# Mutating a minibinder against a phage head-tail connector protein

The starting design is a 70-residue minibinder that lays its first and third helices against a mostly helical surface of the phage gp6-like head-tail connector protein.

Target: MSDLLNKVKANLILEHNEDDELLERLILAALSYAESYQHLSSKYYSEHEMPPTTEQAVIMLASNFYESRDGSTGGFFADNVNASKQVWETVNLLLRLDRRWQV

Starting design: SEEERLERAFAKKAREWGYLTGKRNPSAADRRRARELYRELEKLAAQLGISQQTMRLYLRTLRRLYRAAQ

Structure prediction before any mutation:
Amino acid sequence: MSDLLNKVKANLILEHNEDDELLERLILAALSYAESYQHLSSKYYSEHEMPPTTEQAVIMLASNFYESRDGSTGGFFADNVNASKQVWETVNLLLRLDRRWQV
Amino acid sequence: SEEERLERAFAKKAREWGYLTGKRNPSAADRRRARELYRELEKLAAQLGISQQTMRLYLRTLRRLYRAAQ
């Protein structure tokens, strides 16, 4: 978790610690999305190594959530999906590399 | 389903493309295969509704990650 936090902060070029708690929550949301998209169990990546492509997707998604929260909307997740369409599409493609068959 | 088949094919070819183009010293054969893969990826992207802009960002990201792994 803290390793991902540092990677997300590096991706955002964020040099303060004021939003660390928020970023941790955003990273958890991004991990939950990744696990669901890949048809893995809840908290799968708390116990298993994340492929580099999945890790990059999580970093990108969490970063996108963080930057989106400062928009004029005041929301953090849903309100910025349209502005982030390319990021979401790329995240899904990266996650798809390790997606499992379940249904 | 047909969509899942196309998605798997796209992912497999993208992974190979990223590996070949991320090599420090790709051979002439590697470069030929990468060009063939790119053409196939464009066709699959069209069938899957993936824009060229998204496909290019995705592929550049893969190449970068595979290059870093070497």

Binder helix 1 meets target L93, R96, L97 and W101, and the binder's loop residue I50 also reaches L93. Helix 3 covers target L93 and L94 and the polar T53, Q56, Q86, E89 and T90.

All structures and outcomes here are computed predictions, untested by experiment. Each design is made from, and compared with, the best so far, called the reference.

## 1. L57->S

Binder L57, in helix 3, rests against target Q86 and T90. What happens when it shrinks to serine?

Prediction: The mutation is expected to help, and this design becomes the reference. S57 makes no lasting contact, but binder Y58 gains a hydrogen bond to the backbone of target L93. Removing bulk from a polar patch may let the helix settle differently.

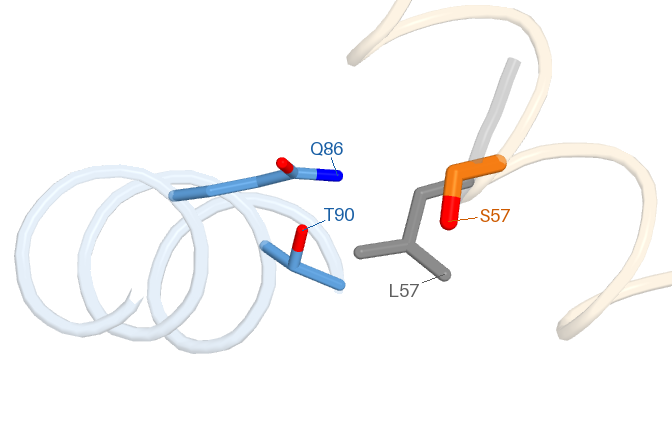
L57->S beside target Q86 and T90, with the old side chain gray, the new one orange and target residues blue. In every panel, a dashed line is a polar contact in that particular model; the discussion ignores those that don't recur across predictions.

## 2. T61->I

One turn along, binder T61 only grazes target Q56 and L94. How does isoleucine fare here?

Prediction: It is predicted to strengthen binding and joins S57 in the reference. I61 lies against target M60 and L94, hydrophobic residues that probably suit a larger, nonpolar side chain.

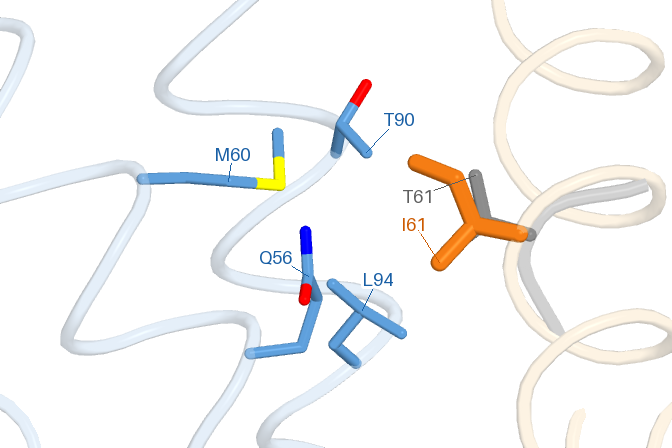
T61->I with target Q56, M60, T90 and L94.

## 3. R8->M

In helix 1, binder R8 leans on target W101. Does trading it for uncharged methionine matter?

Prediction: The swap is predicted to be harmless, and the reference stays. M8 also meets W101, suggesting that a long side chain can serve here without a positive charge.

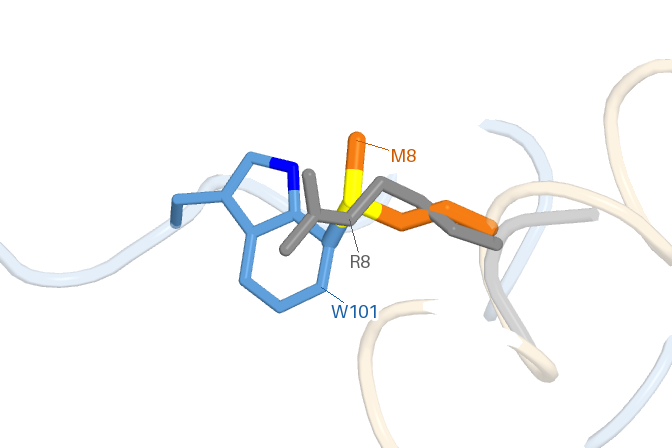
R8->M beside target W101.

## 4. I61->V

Binder I61 touches target M60 and L94. What follows from valine, one carbon smaller?

Prediction: Valine is predicted to weaken binding greatly, so I61 stays. V61 keeps target L94 but loses M60. The shorter reach may be the cause, and new contacts elsewhere do not compensate.

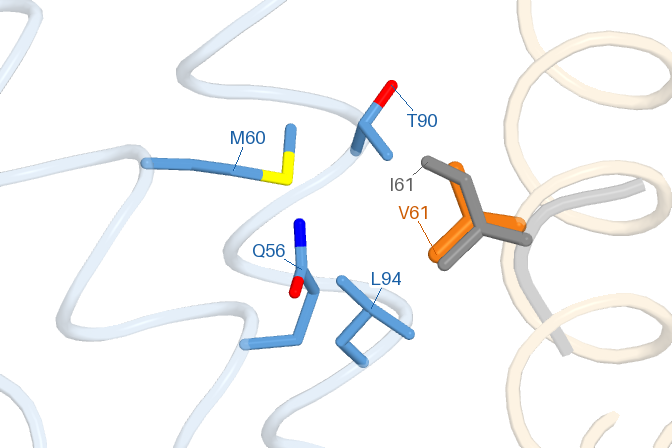
I61->V among target Q56, M60, T90 and L94.

## 5. I50->T

From its loop, binder I50 contacts target L93. What does a smaller, polar threonine do?

Prediction: Little change in binding is expected, and the reference stands. T50 has no stable partner, and binder I61 loses target L94. The loop contact seems dispensable.

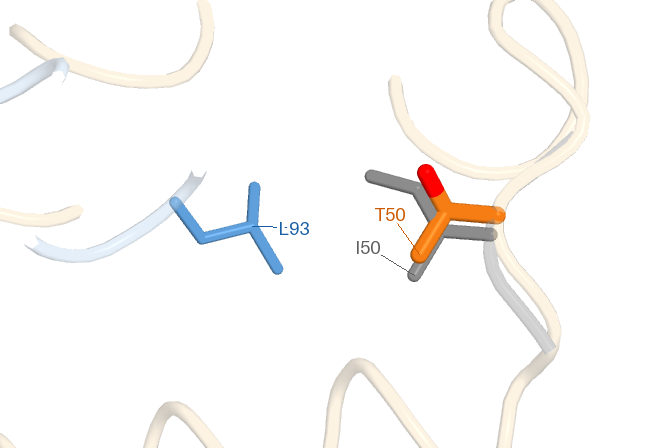
I50->T near target L93.

## 6. R8->E and Q52->N

Binder R8 lies against target W101, while Q52 in helix 3 has no regular contact. What if the first reverses its charge and the second shortens?

Prediction: The predicted effect is negative, and neither is kept. E8 still touches W101, but binder L65 loses target Q56. A carboxylate may suit the tryptophan ring less than arginine does, though neither mutation is tested alone.

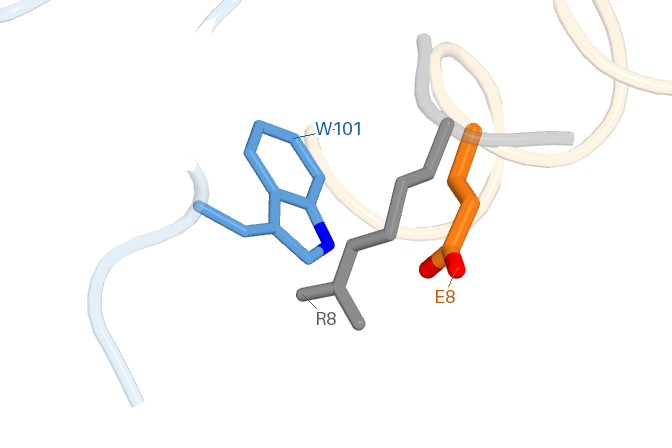
R8->E beside target W101.

## 7. E7->Q

Binder E7, in helix 1, lies along target R96 and forms a salt bridge with it. How does its neutral counterpart compare?

Prediction: The predicted effect is neutral, so E7 remains. Q7 loses the salt bridge, stays against R96 and adds target W101. Either the charge pair contributes little or the new contact offsets its loss.

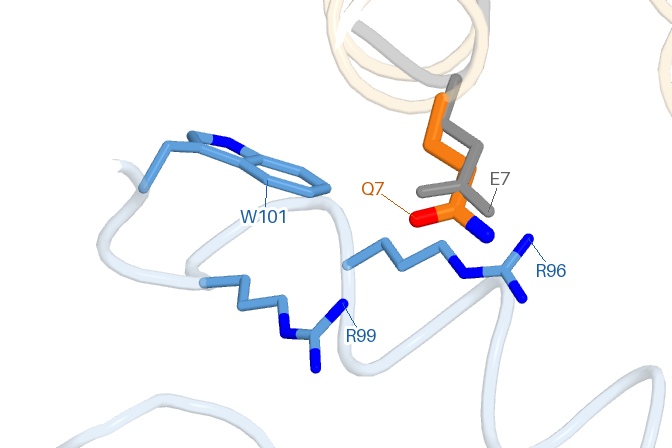
E7->Q with target R96, R99 and W101.

## 8. R64->P and L65->T

Late in helix 3, binder R64 brushes target Q56, and L65 covers target T53 and Q56. What do proline and threonine bring?

Prediction: The pair is predicted to impair binding and is dropped. P64 has no lasting contact, and T65 meets target P52 and T53. Proline may disturb the helix, and threonine offers less nonpolar surface; either could be responsible.

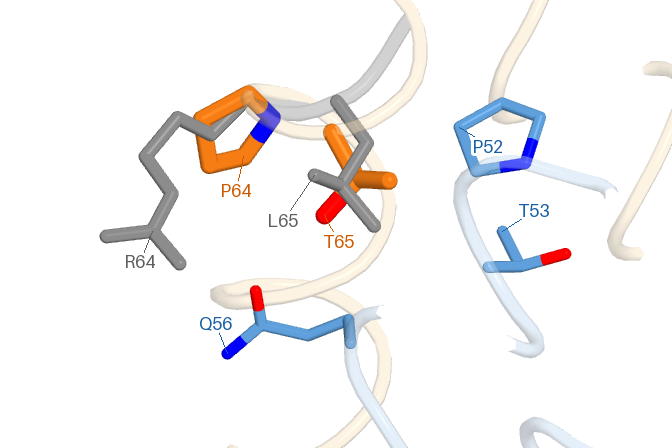
R64->P and L65->T with target P52, T53 and Q56.

## 9. E7->R and R15->V

Binder E7 pairs with target R96. Further along helix 1, R15 touches target L97 and hydrogen-bonds to its backbone. What happens when they become arginine and valine?

Prediction: This is expected to hurt badly, and the reference is unchanged. The binder cannot be placed reliably, so there are no contacts to interpret. Repulsion from target R96 and loss of the backbone bond are both plausible causes.

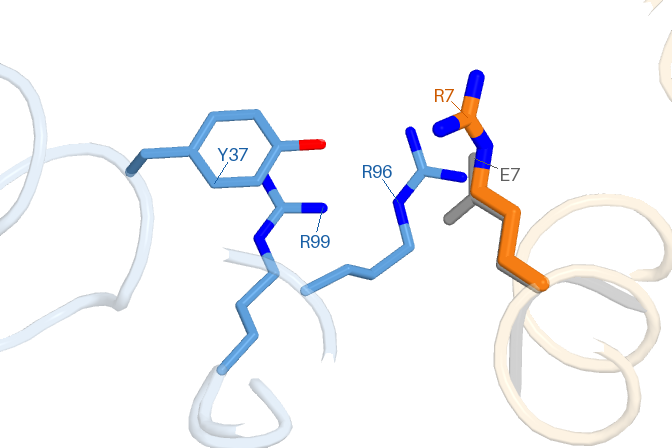
E7->R, laid onto the reference's pose, with target Y37, R96 and R99.

## 10. A11->R and I61->V

Binder A11, in helix 1, just reaches target L97, while I61 meets target M60 and L94. What is the result of lengthening one and shortening the other?

Prediction: Binding is predicted to stay about level, and neither is adopted. R11 lies against L97 and takes over the backbone hydrogen bond from binder R15, while V61 touches target Q56 and L94. Since I61->V alone is predicted to be very harmful, R11 appears to compensate.

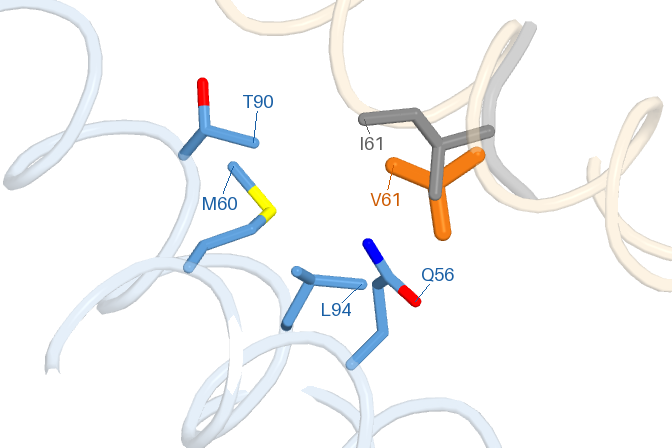
I61->V with target Q56, M60, T90 and L94.

## 11. E7->F

Binder E7 holds its salt bridge to target R96. How does a nonpolar aromatic ring do in its place?

Prediction: The predicted effect is strongly negative, and E7 is retained. F7 still touches R96, which now pairs with binder E3 and E4. Binder F10 loses target L93 and L65 loses target Q56, so the ring may shift how the binder sits.

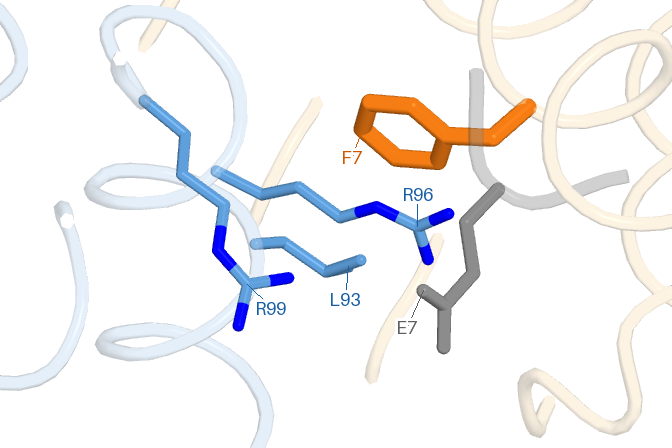
E7->F with target L93, R96 and R99.

## 12. R8->T

Binder R8 extends to target W101. What about a short, branched threonine?

Prediction: Threonine is predicted to be harmful and is discarded. T8 only skims W101, although binder E4 now contacts that ring. Together with the methionine result, this suggests that reach matters at position 8.

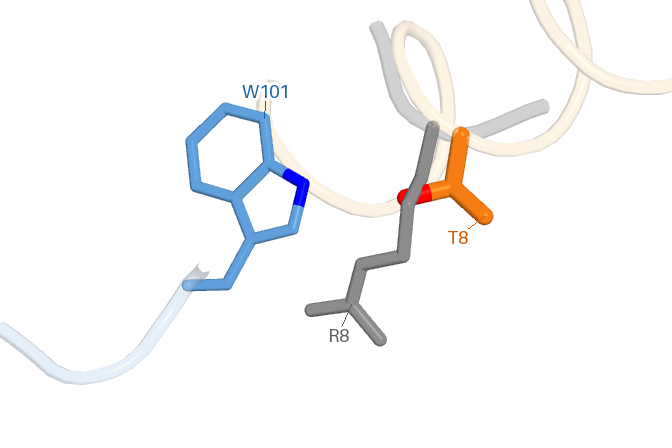
R8->T beside target W101.

## 13. Y58->W

Binder Y58, in helix 3, sits on target L93 and L94. How does this hydrophobic patch receive a larger ring?

Prediction: Tryptophan is predicted to impair binding severely, so Y58 stays. No dependable arrangement of the complex emerges. The double ring may be too bulky, but there are no contacts to confirm it.

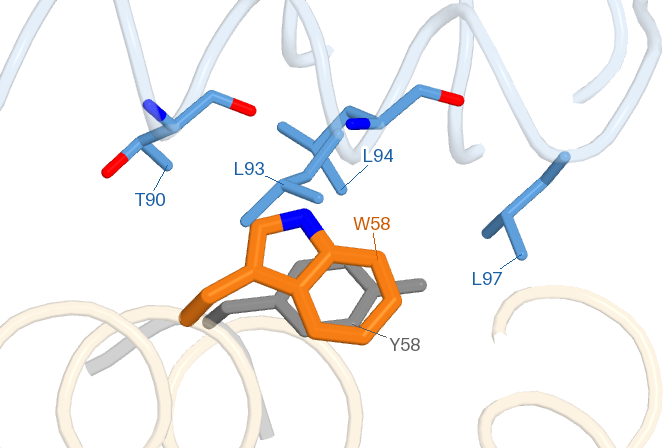
Y58->W with target T90, L93, L94 and L97.

## 14. R15->E and I50->L

Binder R15 donates a hydrogen bond to the backbone of target L97, and I50 touches target L93. What comes of a charge reversal paired with a change in branching?

Prediction: Together they are expected to hurt, and both are set aside. L50 keeps L93, whereas E15 has no stable contact. Glutamate cannot donate that bond and may be repelled by target D98, making it the likelier cause, though it is not isolated.

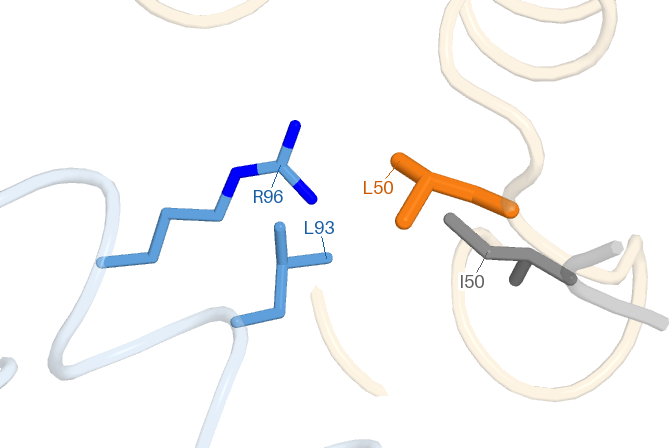
I50->L near target L93 and R96.

## 15. I50->Y and L65->E

Binder I50 meets target L93, and L65 meets target T53 and Q56. What if they become aromatic and acidic, respectively?

Prediction: The combination is predicted to weaken binding sharply and is not kept. Y50 retains L93 and hydrogen-bonds to target R96, while E65 keeps only T53. A charge at position 65 or crowding at 50 could outweigh the new bond.

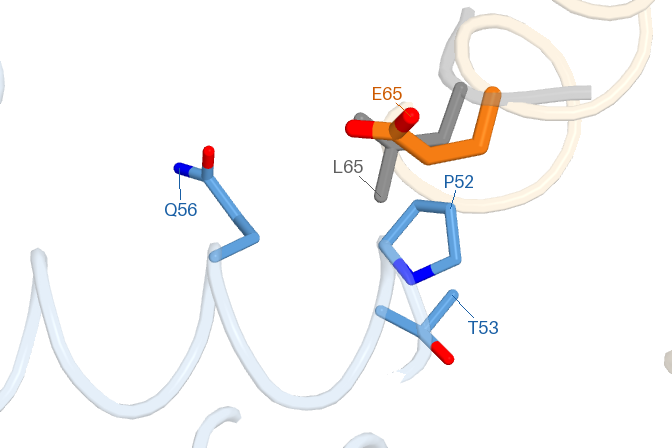
L65->E with target P52, T53 and Q56.

## 16. E7->Y and F10->M

In helix 1, binder E7 pairs with target R96, and F10 rests on target L93. How do tyrosine and methionine compare?

Prediction: They are predicted to be harmless, leaving the reference in place. Y7 contacts both L93 and R96, M10 only grazes L93, and binder E4 forms a salt bridge with R96. The contrast with E7->F could reflect the hydroxyl or room made by M10.

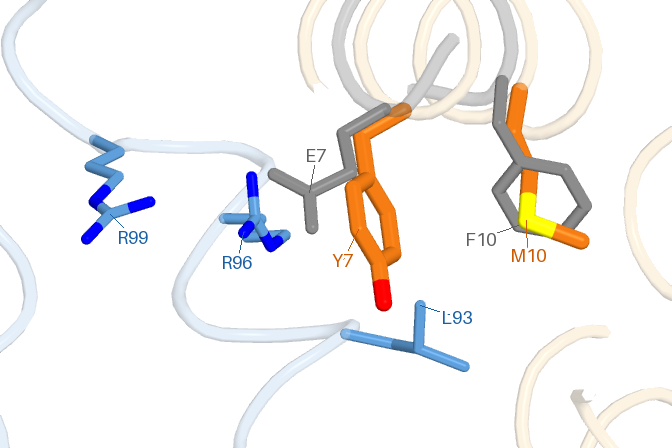
E7->Y and F10->M with target L93, R96 and R99.

## 17. E4->D and A11->K

Binder E4 makes only glancing contact with target W101, as A11 does with target L97. What do a shorter acid and a long lysine do?

Prediction: The pair is predicted to improve binding, and both enter the reference. D4 has no lasting contact. K11 lies against L97 and hydrogen-bonds to its backbone in place of binder R15. Binder E7 and F10 also reach L97, and E3 pairs with target R96. The resemblance to R11 points to lysine, but D4 may share the credit.

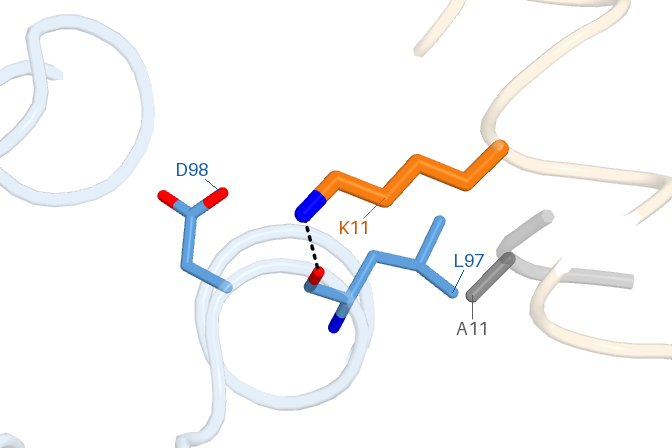
A11->K beside target L97 and D98.

## 18. Y58->W

Binder Y58 now touches target L97 as well as L93 and L94. How does tryptophan fare in this setting?

Prediction: Again the predicted effect is strongly negative, and Y58 remains. The binder has no reliable placement. The same result in two backgrounds suggests a tight limit on ring size or shape.

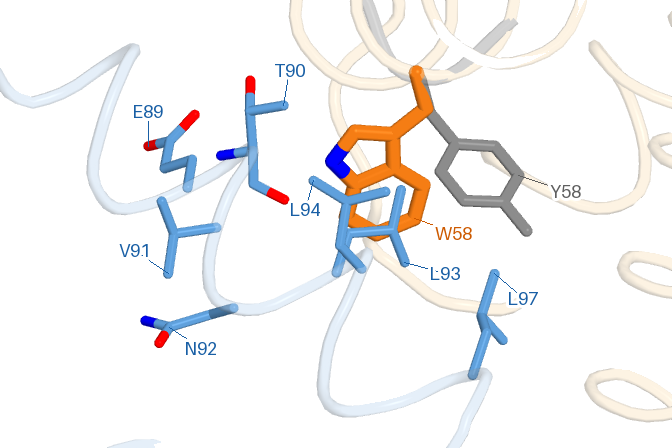
Y58->W, laid onto the reference's pose, with target residues including T90, L93, L94 and L97.

## 19. S57->A

In the current reference, binder S57 touches target T90 and hydrogen-bonds to it. Does removing the hydroxyl matter?

Prediction: Binding is expected to be about the same, and S57 stays. A57 still touches T90 without the bond, while binder I61 loses target M60. Small size probably matters more here than the hydroxyl.

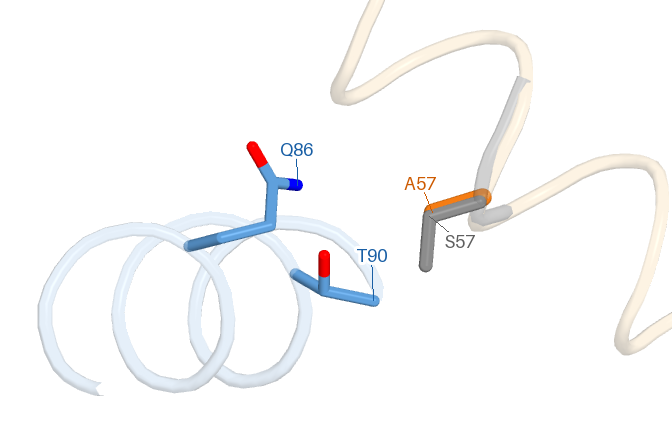
S57->A beside target Q86 and T90.

## What the predictions favor

The best design is number 17, carrying E4->D, A11->K, L57->S and T61->I. It is predicted to bind far better than the start, and its interface is modelled with confidence.

Final design: SEEDRLERAFKKKAREWGYLTGKRNPSAADRRRARELYRELEKLAAQLGISQQTMRSYLRILRRLYRAAQ

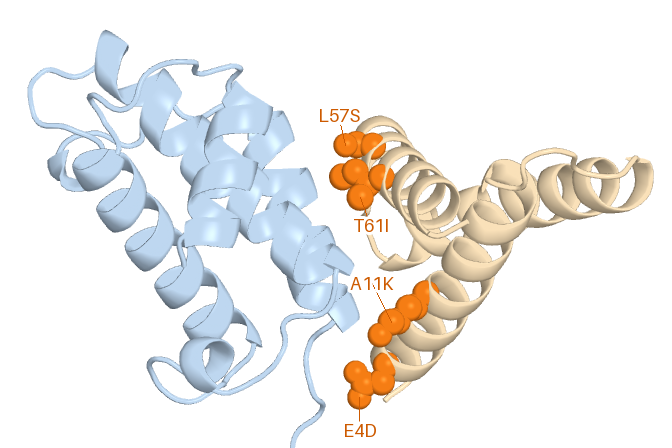
The final complex, with the target pale blue, the binder pale orange and side chains that differ from the start as orange spheres.

The predictions favor a close fit over the target's hydrophobic M60, L93, L94 and L97. On binder helix 3, that means tyrosine at 58, isoleucine at 61 and a small residue at 57. Binder Q53 and T54 add hydrogen bonds at target Q86 and E89, and binder L65 covers target P52 and T53.

On helix 1, they favor a long, basic side chain at 11 that reaches the backbone of target L97, though this rests on paired mutations. Binder E3 and E7 pair with target R96, and binder R15 with target D98. There is some freedom: binder position 7 accepts glutamine, 8 accepts methionine and 50 accepts threonine.

The predictions argue against tryptophan at binder position 58, leucine at 57, threonine at 8 and, as lone mutations, valine at 61 or phenylalanine at 7. Less certainly, because these mutations come in pairs, they discourage replacing R15, placing proline in helix 3, making 65 polar or making 8 acidic.